Nanobody substitutions against a VOC domain-containing protein

A loop leucine stood out on the target, a VOC domain-containing protein, because side chains from both the framework and CDR3 of the starting nanobody gathered around it. The rest of the site was largely strand surface, along with several lysines. None of these binders was made or assayed, so all structures and binding effects are predictions.

Target sequence: MITHFSKLTLQTVSIQGVHQVYADRLGFPISSQSDKQITFQVTPDFRLTFVEVYEPISPAHIAFQVPYSLFHESAKKIKESGLLIVRWEDGHDIDEEKGRLNLYFRDGDGNLLEIIAHEYVSEEVVEPSTPLHVLYLREVGCPVESVPVFTQWLKSNLSMKTYEDGDIFNFVISGTAHIVATWKNRPWIPIAMKALPPKMHVTFGTPDQTFLQKVRRRFEKSNVLFHSDAQELTFVKKGYSFSVIHTPEFAPDIPSKLQLPLSIST

Starting nanobody: EVQLVESGGGLVQPGGSLTLSCAASGSIANALIMAWYRQAPGKKRELVAGIFILGHLVYADSVKGRFTISRDNAKNSVYLQMNSLRAEDTAVYYCAVIIDPESDKAHWGQGTLVTVSS

Backbone model:
Amino acid sequence: MITHFSKLTLQTVSIQGVHQVYADRLGFPISSQSDKQITFQVTPDFRLTFVEVYEPISPAHIAFQVPYSLFHESAKKIKESGLLIVRWEDGHDIDEEKGRLNLYFRDGDGNLLEIIAHEYVSEEVVEPSTPLHVLYLREVGCPVESVPVFTQWLKSNLSMKTYEDGDIFNFVISGTAHIVATWKNRPWIPIAMKALPPKMHVTFGTPDQTFLQKVRRRFEKSNVLFHSDAQELTFVKKGYSFSVIHTPEFAPDIPSKLQLPLSIST
Amino acid sequence: EVQLVESGGGLVQPGGSLTLSCAASGSIANALIMAWYRQAPGKKRELVAGIFILGHLVYADSVKGRFTISRDNAKNSVYLQMNSLRAEDTAVYYCAVIIDPESDKAHWGQGTLVTVSS
Repeated sequence: MITHFSKLTLQTVSIQGVHQVYADRLGFPISSQSDKQITFQVTPDFRLTFVEVYEPISPAHIAFQVPYSLFHESAKKIKESGLLIVRWEDGHDIDEEKGRLNLYFRDGDGNLLEIIAHEYVSEEVVEPSTPLHVLYLREVGCPVESVPVFTQWLKSNLSMKTYEDGDIFNFVISGTAHIVATWKNRPWIPIAMKALPPKMHVTFGTPDQTFLQKVRRRFEKSNVLFHSDAQELTFVKKGYSFSVIHTPEFAPDIPSKLQLPLSIST
Repeated sequence: EVQLVESGGGLVQPGGSLTLSCAASGSIANALIMAWYRQAPGKKRELVAGIFILGHLVYADSVKGRFTISRDNAKNSVYLQMNSLRAEDTAVYYCAVIIDPESDKAHWGQGTLVTVSS
């Protein structure tokens, strides 16, 4: 079963601009850098990579999970960093609903970044990383033409789950990983920005080698165009590039220990 | 609507080199996947090499270190550099691209034959 996002690759128009935001202002440690690419080790289990391109880019939406008890410290760090805070129409920035806290902010490429915290997430399971206290990457936004079609494909082929199935918006979930399947003409909240499809490579992790083999067999039966070896399966769906990689060091019970609703055994 | 034409196949001795080219009739700058497949007689078509979004490269284990995929967007072309060729590399080689994000359908070329024989 997929347990987490292991890596995300996004576009940037400037590696220097990404360095200023993510290394200098947010304090994300650099694990590698070249003329065209930079990678941050955001947590022990998640890396964020930017590739420099010389074409117009579509901004992505991503959300970092932080501890509920440390949310306001993380929000303060972002505010003190000088990054642009996104405000709701009535002017508030931190949003709260039923034990959930959010803050939206932007990077230099216009990506819509978020920190999010939930009261139900157990805080002593994963060590917070970076000055933002990141536990894991929680959300990756995937604007698509048909949300029901994309949702059902992810559920059938990757064994992902939903709380409910909507026509224009779903969280499609496995472990800590939440794909935000949204209709491509639906504006992102809290701003009225269209959800335009970014070019990105989304890498899921699984500690279960048997699951990787199961996904390969599903793709062989359904004629999905893919590449596979013992450690990685790579494919494209609805304009997004994906990999599922074997991550044997990731403890398979982390999602249930975090008390994530779709990971709790009953 | 995009048409792909492979070229550069032929007869080569073991240990030799060959460069395959794939010319596209339209822009490939925004292709989601650009790949080379091959099919030997009596075998299933297999991926040889691919360029995925943002330059993510994949290679079949049997060709790692010997083959290199590349692209030239200005020429609308995809290349496969094949070095240290072996008899088991004998196959028809096909270029494939996926351009349309909604269809997930590949466009295929007609293929070019590579024969590795002493």

Numbering runs sequentially along each chain and follows no antibody scheme. Each mutant was built on and compared with the template, meaning the best design up to that point.

L32Y changed a CDR1 leucine that rested against target V236 and G239. Predicted affinity fell. The tyrosine kept only the G239 contact, and binder I53 lost touch with target Y240, suggesting that the larger ring fitted poorly here.

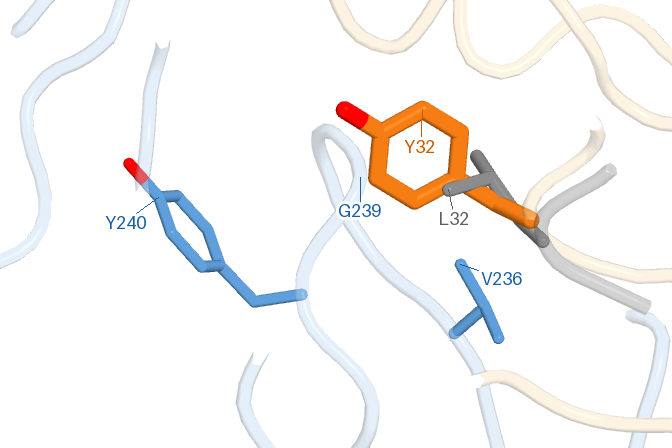
L32Y near target V236, G239 and Y240, with the old side chain in gray, the new one in orange and target residues in blue. The close-ups each come from a single predicted structure, whose polar contacts are dashed; some don't hold up in repeat predictions, and the text doesn't count them.

V58T replaced a CDR2 valine that lay against target H227 and T234. The substitution was predicted to diminish binding. The mutant could not be placed reliably on the target, so no contacts explain the result, although a hydroxyl may be a poor replacement for a methyl at this spot.

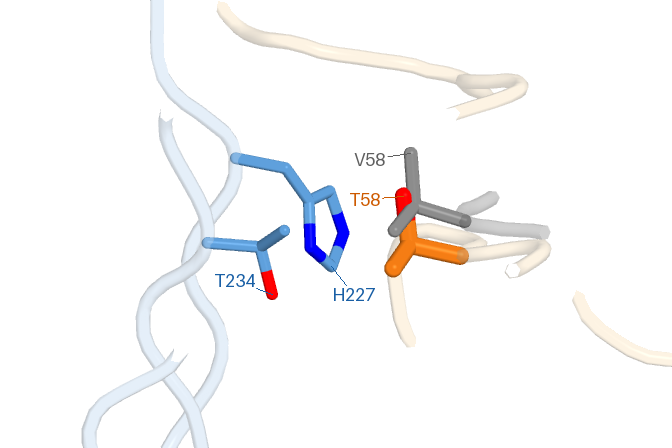
V58T beside target H227 and T234.

D104E lengthened a CDR3 aspartate that formed salt bridges with target K237 and K238, leaned on K237 and hydrogen-bonded to the K238 backbone. Predicted affinity rose sharply, and this mutant became the template. The glutamate kept all of these contacts except the K238 salt bridge, which passed to binder E102. The extra methylene probably let each acid pair with its own lysine.

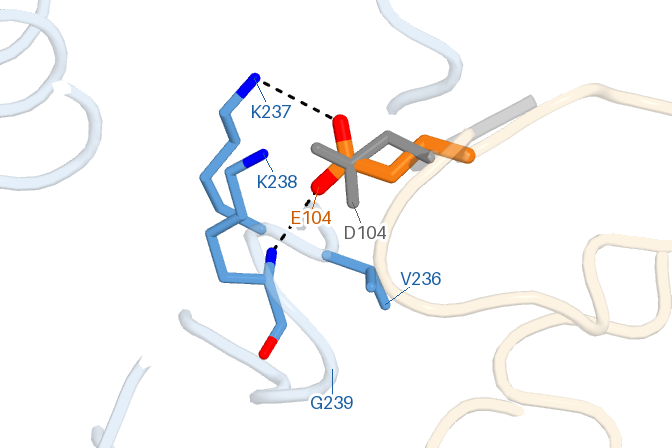
D104E with target V236, K237, K238 and G239.

I53L altered a CDR2 isoleucine in contact with target K199, Y240 and S241. It was predicted to be beneficial and was carried forward. Leucine stayed on Y240 and S241 but left K199, while binder E102 no longer held its charge close to that of target E145. Reduced repulsion may have contributed, but the local contacts offered no clear explanation.

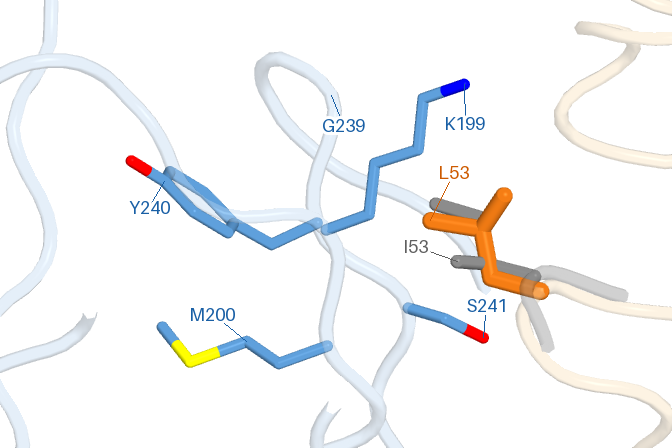
I53L among target K199, Y240 and S241.

In H56N, the residue replaced was a CDR2 histidine that sat against target H201 and hydrogen-bonded to target E232. Predicted affinity was much lower. Asparagine only grazed target H201 and T234 and made no bond to E232, and the salt bridge from binder K64 to target D229 was among other losses. The side chain was probably too short to do the histidine's job.

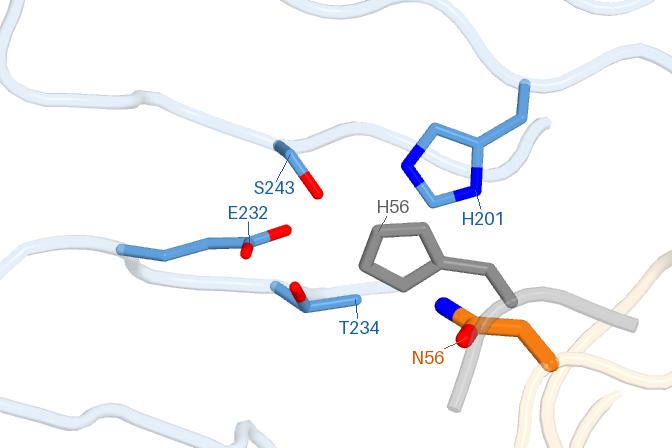
H56N facing target H201, E232 and T234.

N30R exchanged a CDR1 asparagine that hydrogen-bonded to target K199. This was predicted to be deleterious. Arginine lost the bond and brought a positive charge close to the lysine, which likely repelled it.

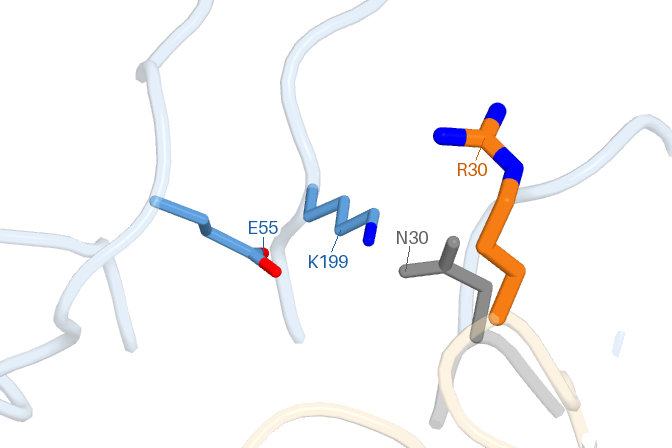
N30R with target E55 and K199.

E104D shortened the binder glutamate that paired with target K237 and bonded to the K238 backbone. Predicted affinity fell steeply. Aspartate again bridged both lysines, while binder E102 lost its K238 salt bridge and again had the charge of target E145 nearby. This supported the idea that the length of residue 104 matters through the arrangement of both acids.

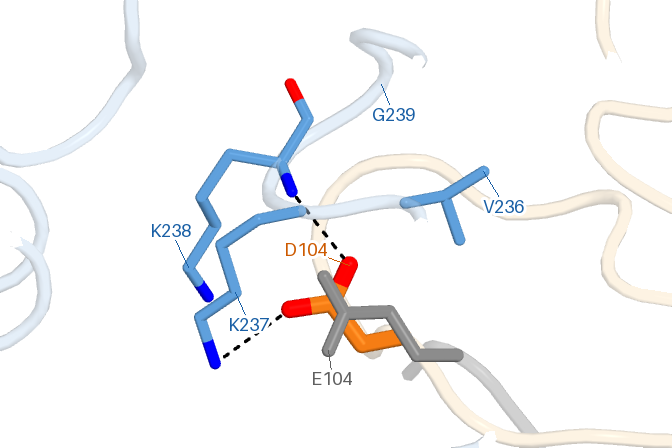
E104D alongside target K237 and K238.

E102W put tryptophan in place of the CDR3 glutamate that touched target E145 and formed a salt bridge with target K238. It was predicted to diminish binding greatly. No dependable model of the complex emerged, so the lost charge and added bulk remained only possible causes.

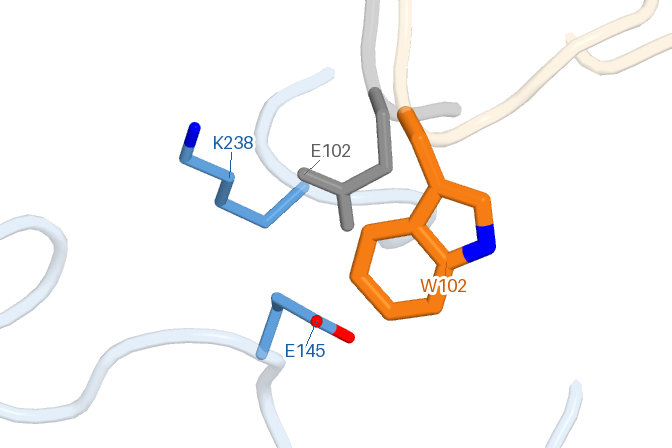
E102W near target E145 and K238.

H56L returned to the binder histidine that contacted target H201 and bonded to E232. This mutant had far lower predicted affinity. Leucine still met H201 but could not hydrogen-bond to E232, and binder V58 came off target T234. Nonpolar contact alone was apparently not enough at this position.

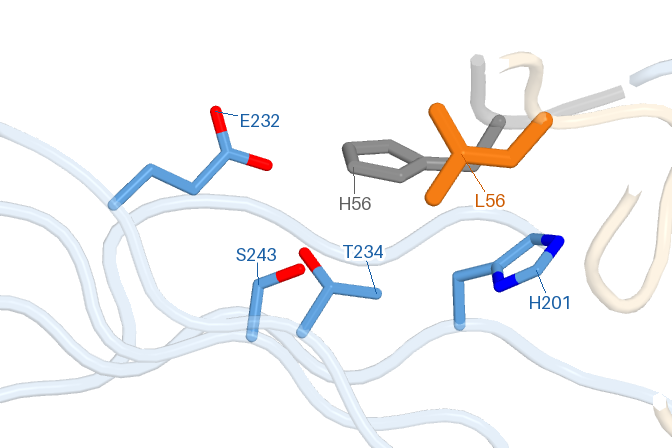
H56L with target H201, E232 and T234.

V58N placed an amide where the binder valine met target H227 and T234. The substitution was predicted to be strongly deleterious. Asparagine hydrogen-bonded to both residues, and the nearby binder backbone also bonded to H227, but packing against T234 was lost, as was the contact of binder L53 with target Y240. Together with V58T, this suggested a preference for nonpolar contact, since new hydrogen bonds may not repay the cost of taking polar groups out of water.

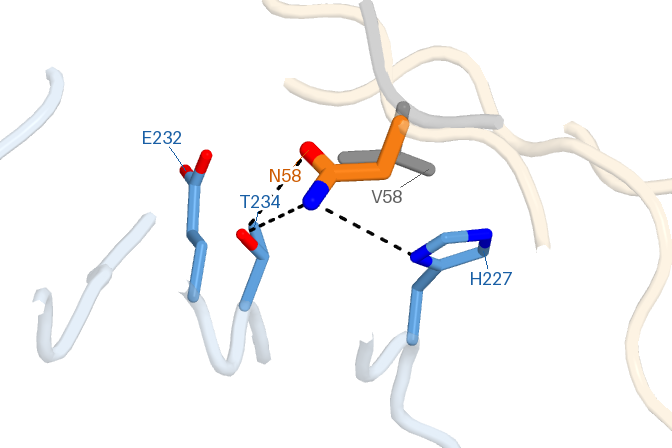
V58N beside target H227, E232 and T234.

L54D and E104D came together in one mutant. The CDR2 leucine had nestled among target T9, L10, Q11, K199 and M200, while the glutamate engaged target K237 and the K238 backbone. Predicted affinity dropped by a wide margin, and the binding geometry was uncertain. Burying a charge at position 54 could be costly, but E104D alone had already caused a large predicted loss, so the effect of L54D could not be separated.

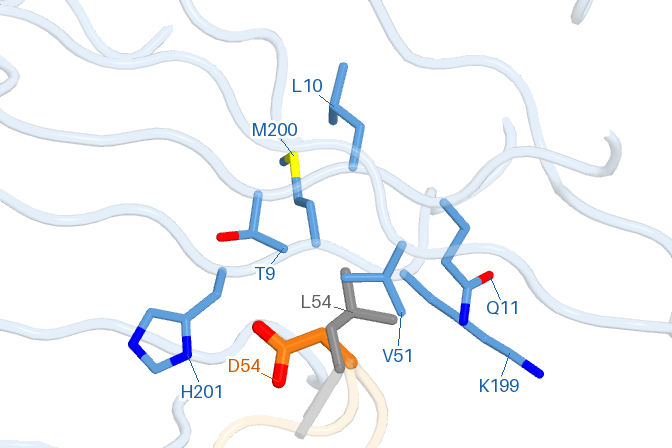
L54D amid target T9, L10, Q11, K199 and M200.

F52L removed a CDR2 aromatic ring that lay across target T234, F235 and V236. It was predicted to diminish binding markedly. Leucine reached only V236, probably because it lacked the broad face needed to cover this stretch of strand.

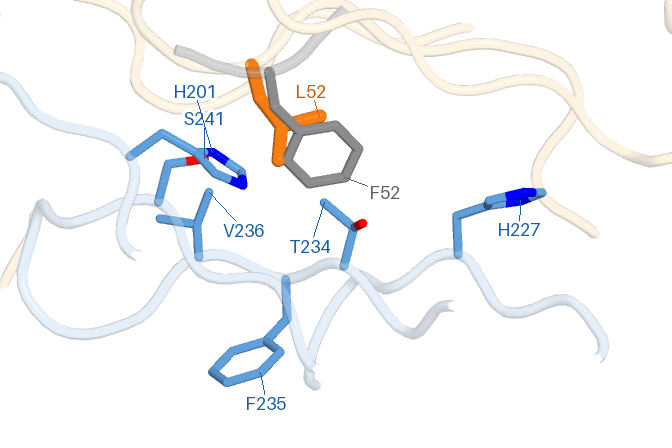
F52L over target T234, F235 and V236.

I33L and H56Y were introduced as a pair. In the template, the CDR1 isoleucine touched target V236 and L225, the loop leucine, while the histidine met target H201 and bonded to E232. The pair was predicted to boost binding, and both substitutions entered the template. L33 kept only L225, whereas Y56 lay against H201, E232 and T234 and preserved the E232 hydrogen bond. A larger ring with a polar tip plausibly supplied what asparagine and leucine had not, but neither substitution was examined alone.

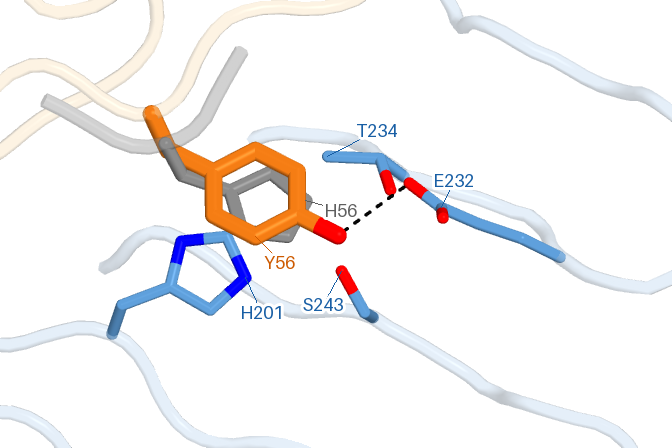
H56Y with target H201, E232, T234 and S243.

N30D with L53I changed the binder asparagine bonded to target K199 and the leucine resting on target Y240 and S241. The combination was predicted to be roughly neutral, and the template was retained. D30 formed a salt bridge with K199, and I53 regained its contact with that lysine. Since leucine had earlier been favored at position 53, a gain from the charge pair may have offset a loss from the reversal.

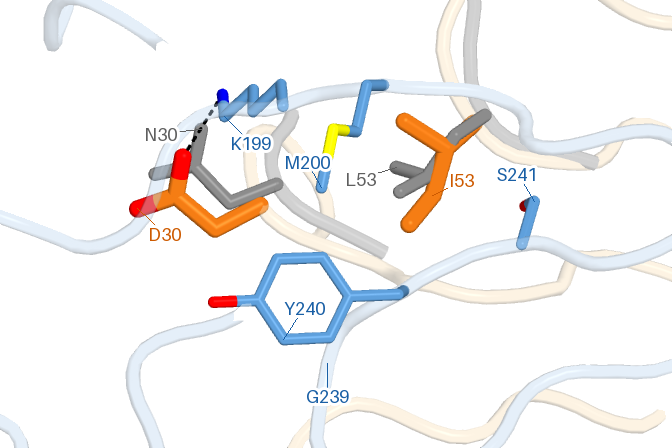
L53I and N30D near target K199, Y240 and S241.

The best design overall carried I33L, I53L, H56Y and D104E. Its predicted affinity was far higher than that of the starting nanobody, and its interface was modelled with confidence, although binder E102 again lay near the like charge of target E145.

Final nanobody: EVQLVESGGGLVQPGGSLTLSCAASGSIANALLMAWYRQAPGKKRELVAGIFLLGYLVYADSVKGRFTISRDNAKNSVYLQMNSLRAEDTAVYYCAVIIDPESEKAHWGQGTLVTVSS

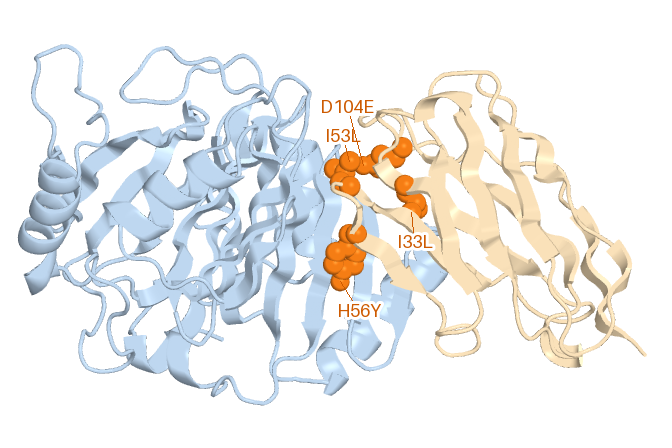
The final complex, with the target in pale blue, the binder in pale orange and side chains that differ from the start as orange spheres.

The predictions favored a binder whose CDR2 covered the target strands with mostly nonpolar side chains: phenylalanine at 52 across target T234 to V236, leucine at 53 on target Y240 and S241, and valine at 58 on target H227 and T234. Position 56 appeared to need a ring that could both contact target H201 and hydrogen-bond to E232. Binder L54 covered the patch around target L10, and binder L33, Y37, I98, A106 and W108 surrounded target L225, though their separate contributions were not established. In CDR3, the models favored glutamates at 102 and 104, facing target K238 and K237 respectively. They argued against a shorter acid at 104, tryptophan at 102, tyrosine at 32, polar residues at 58, removal of the ring at 52 or 56, and a positive charge beside target K199.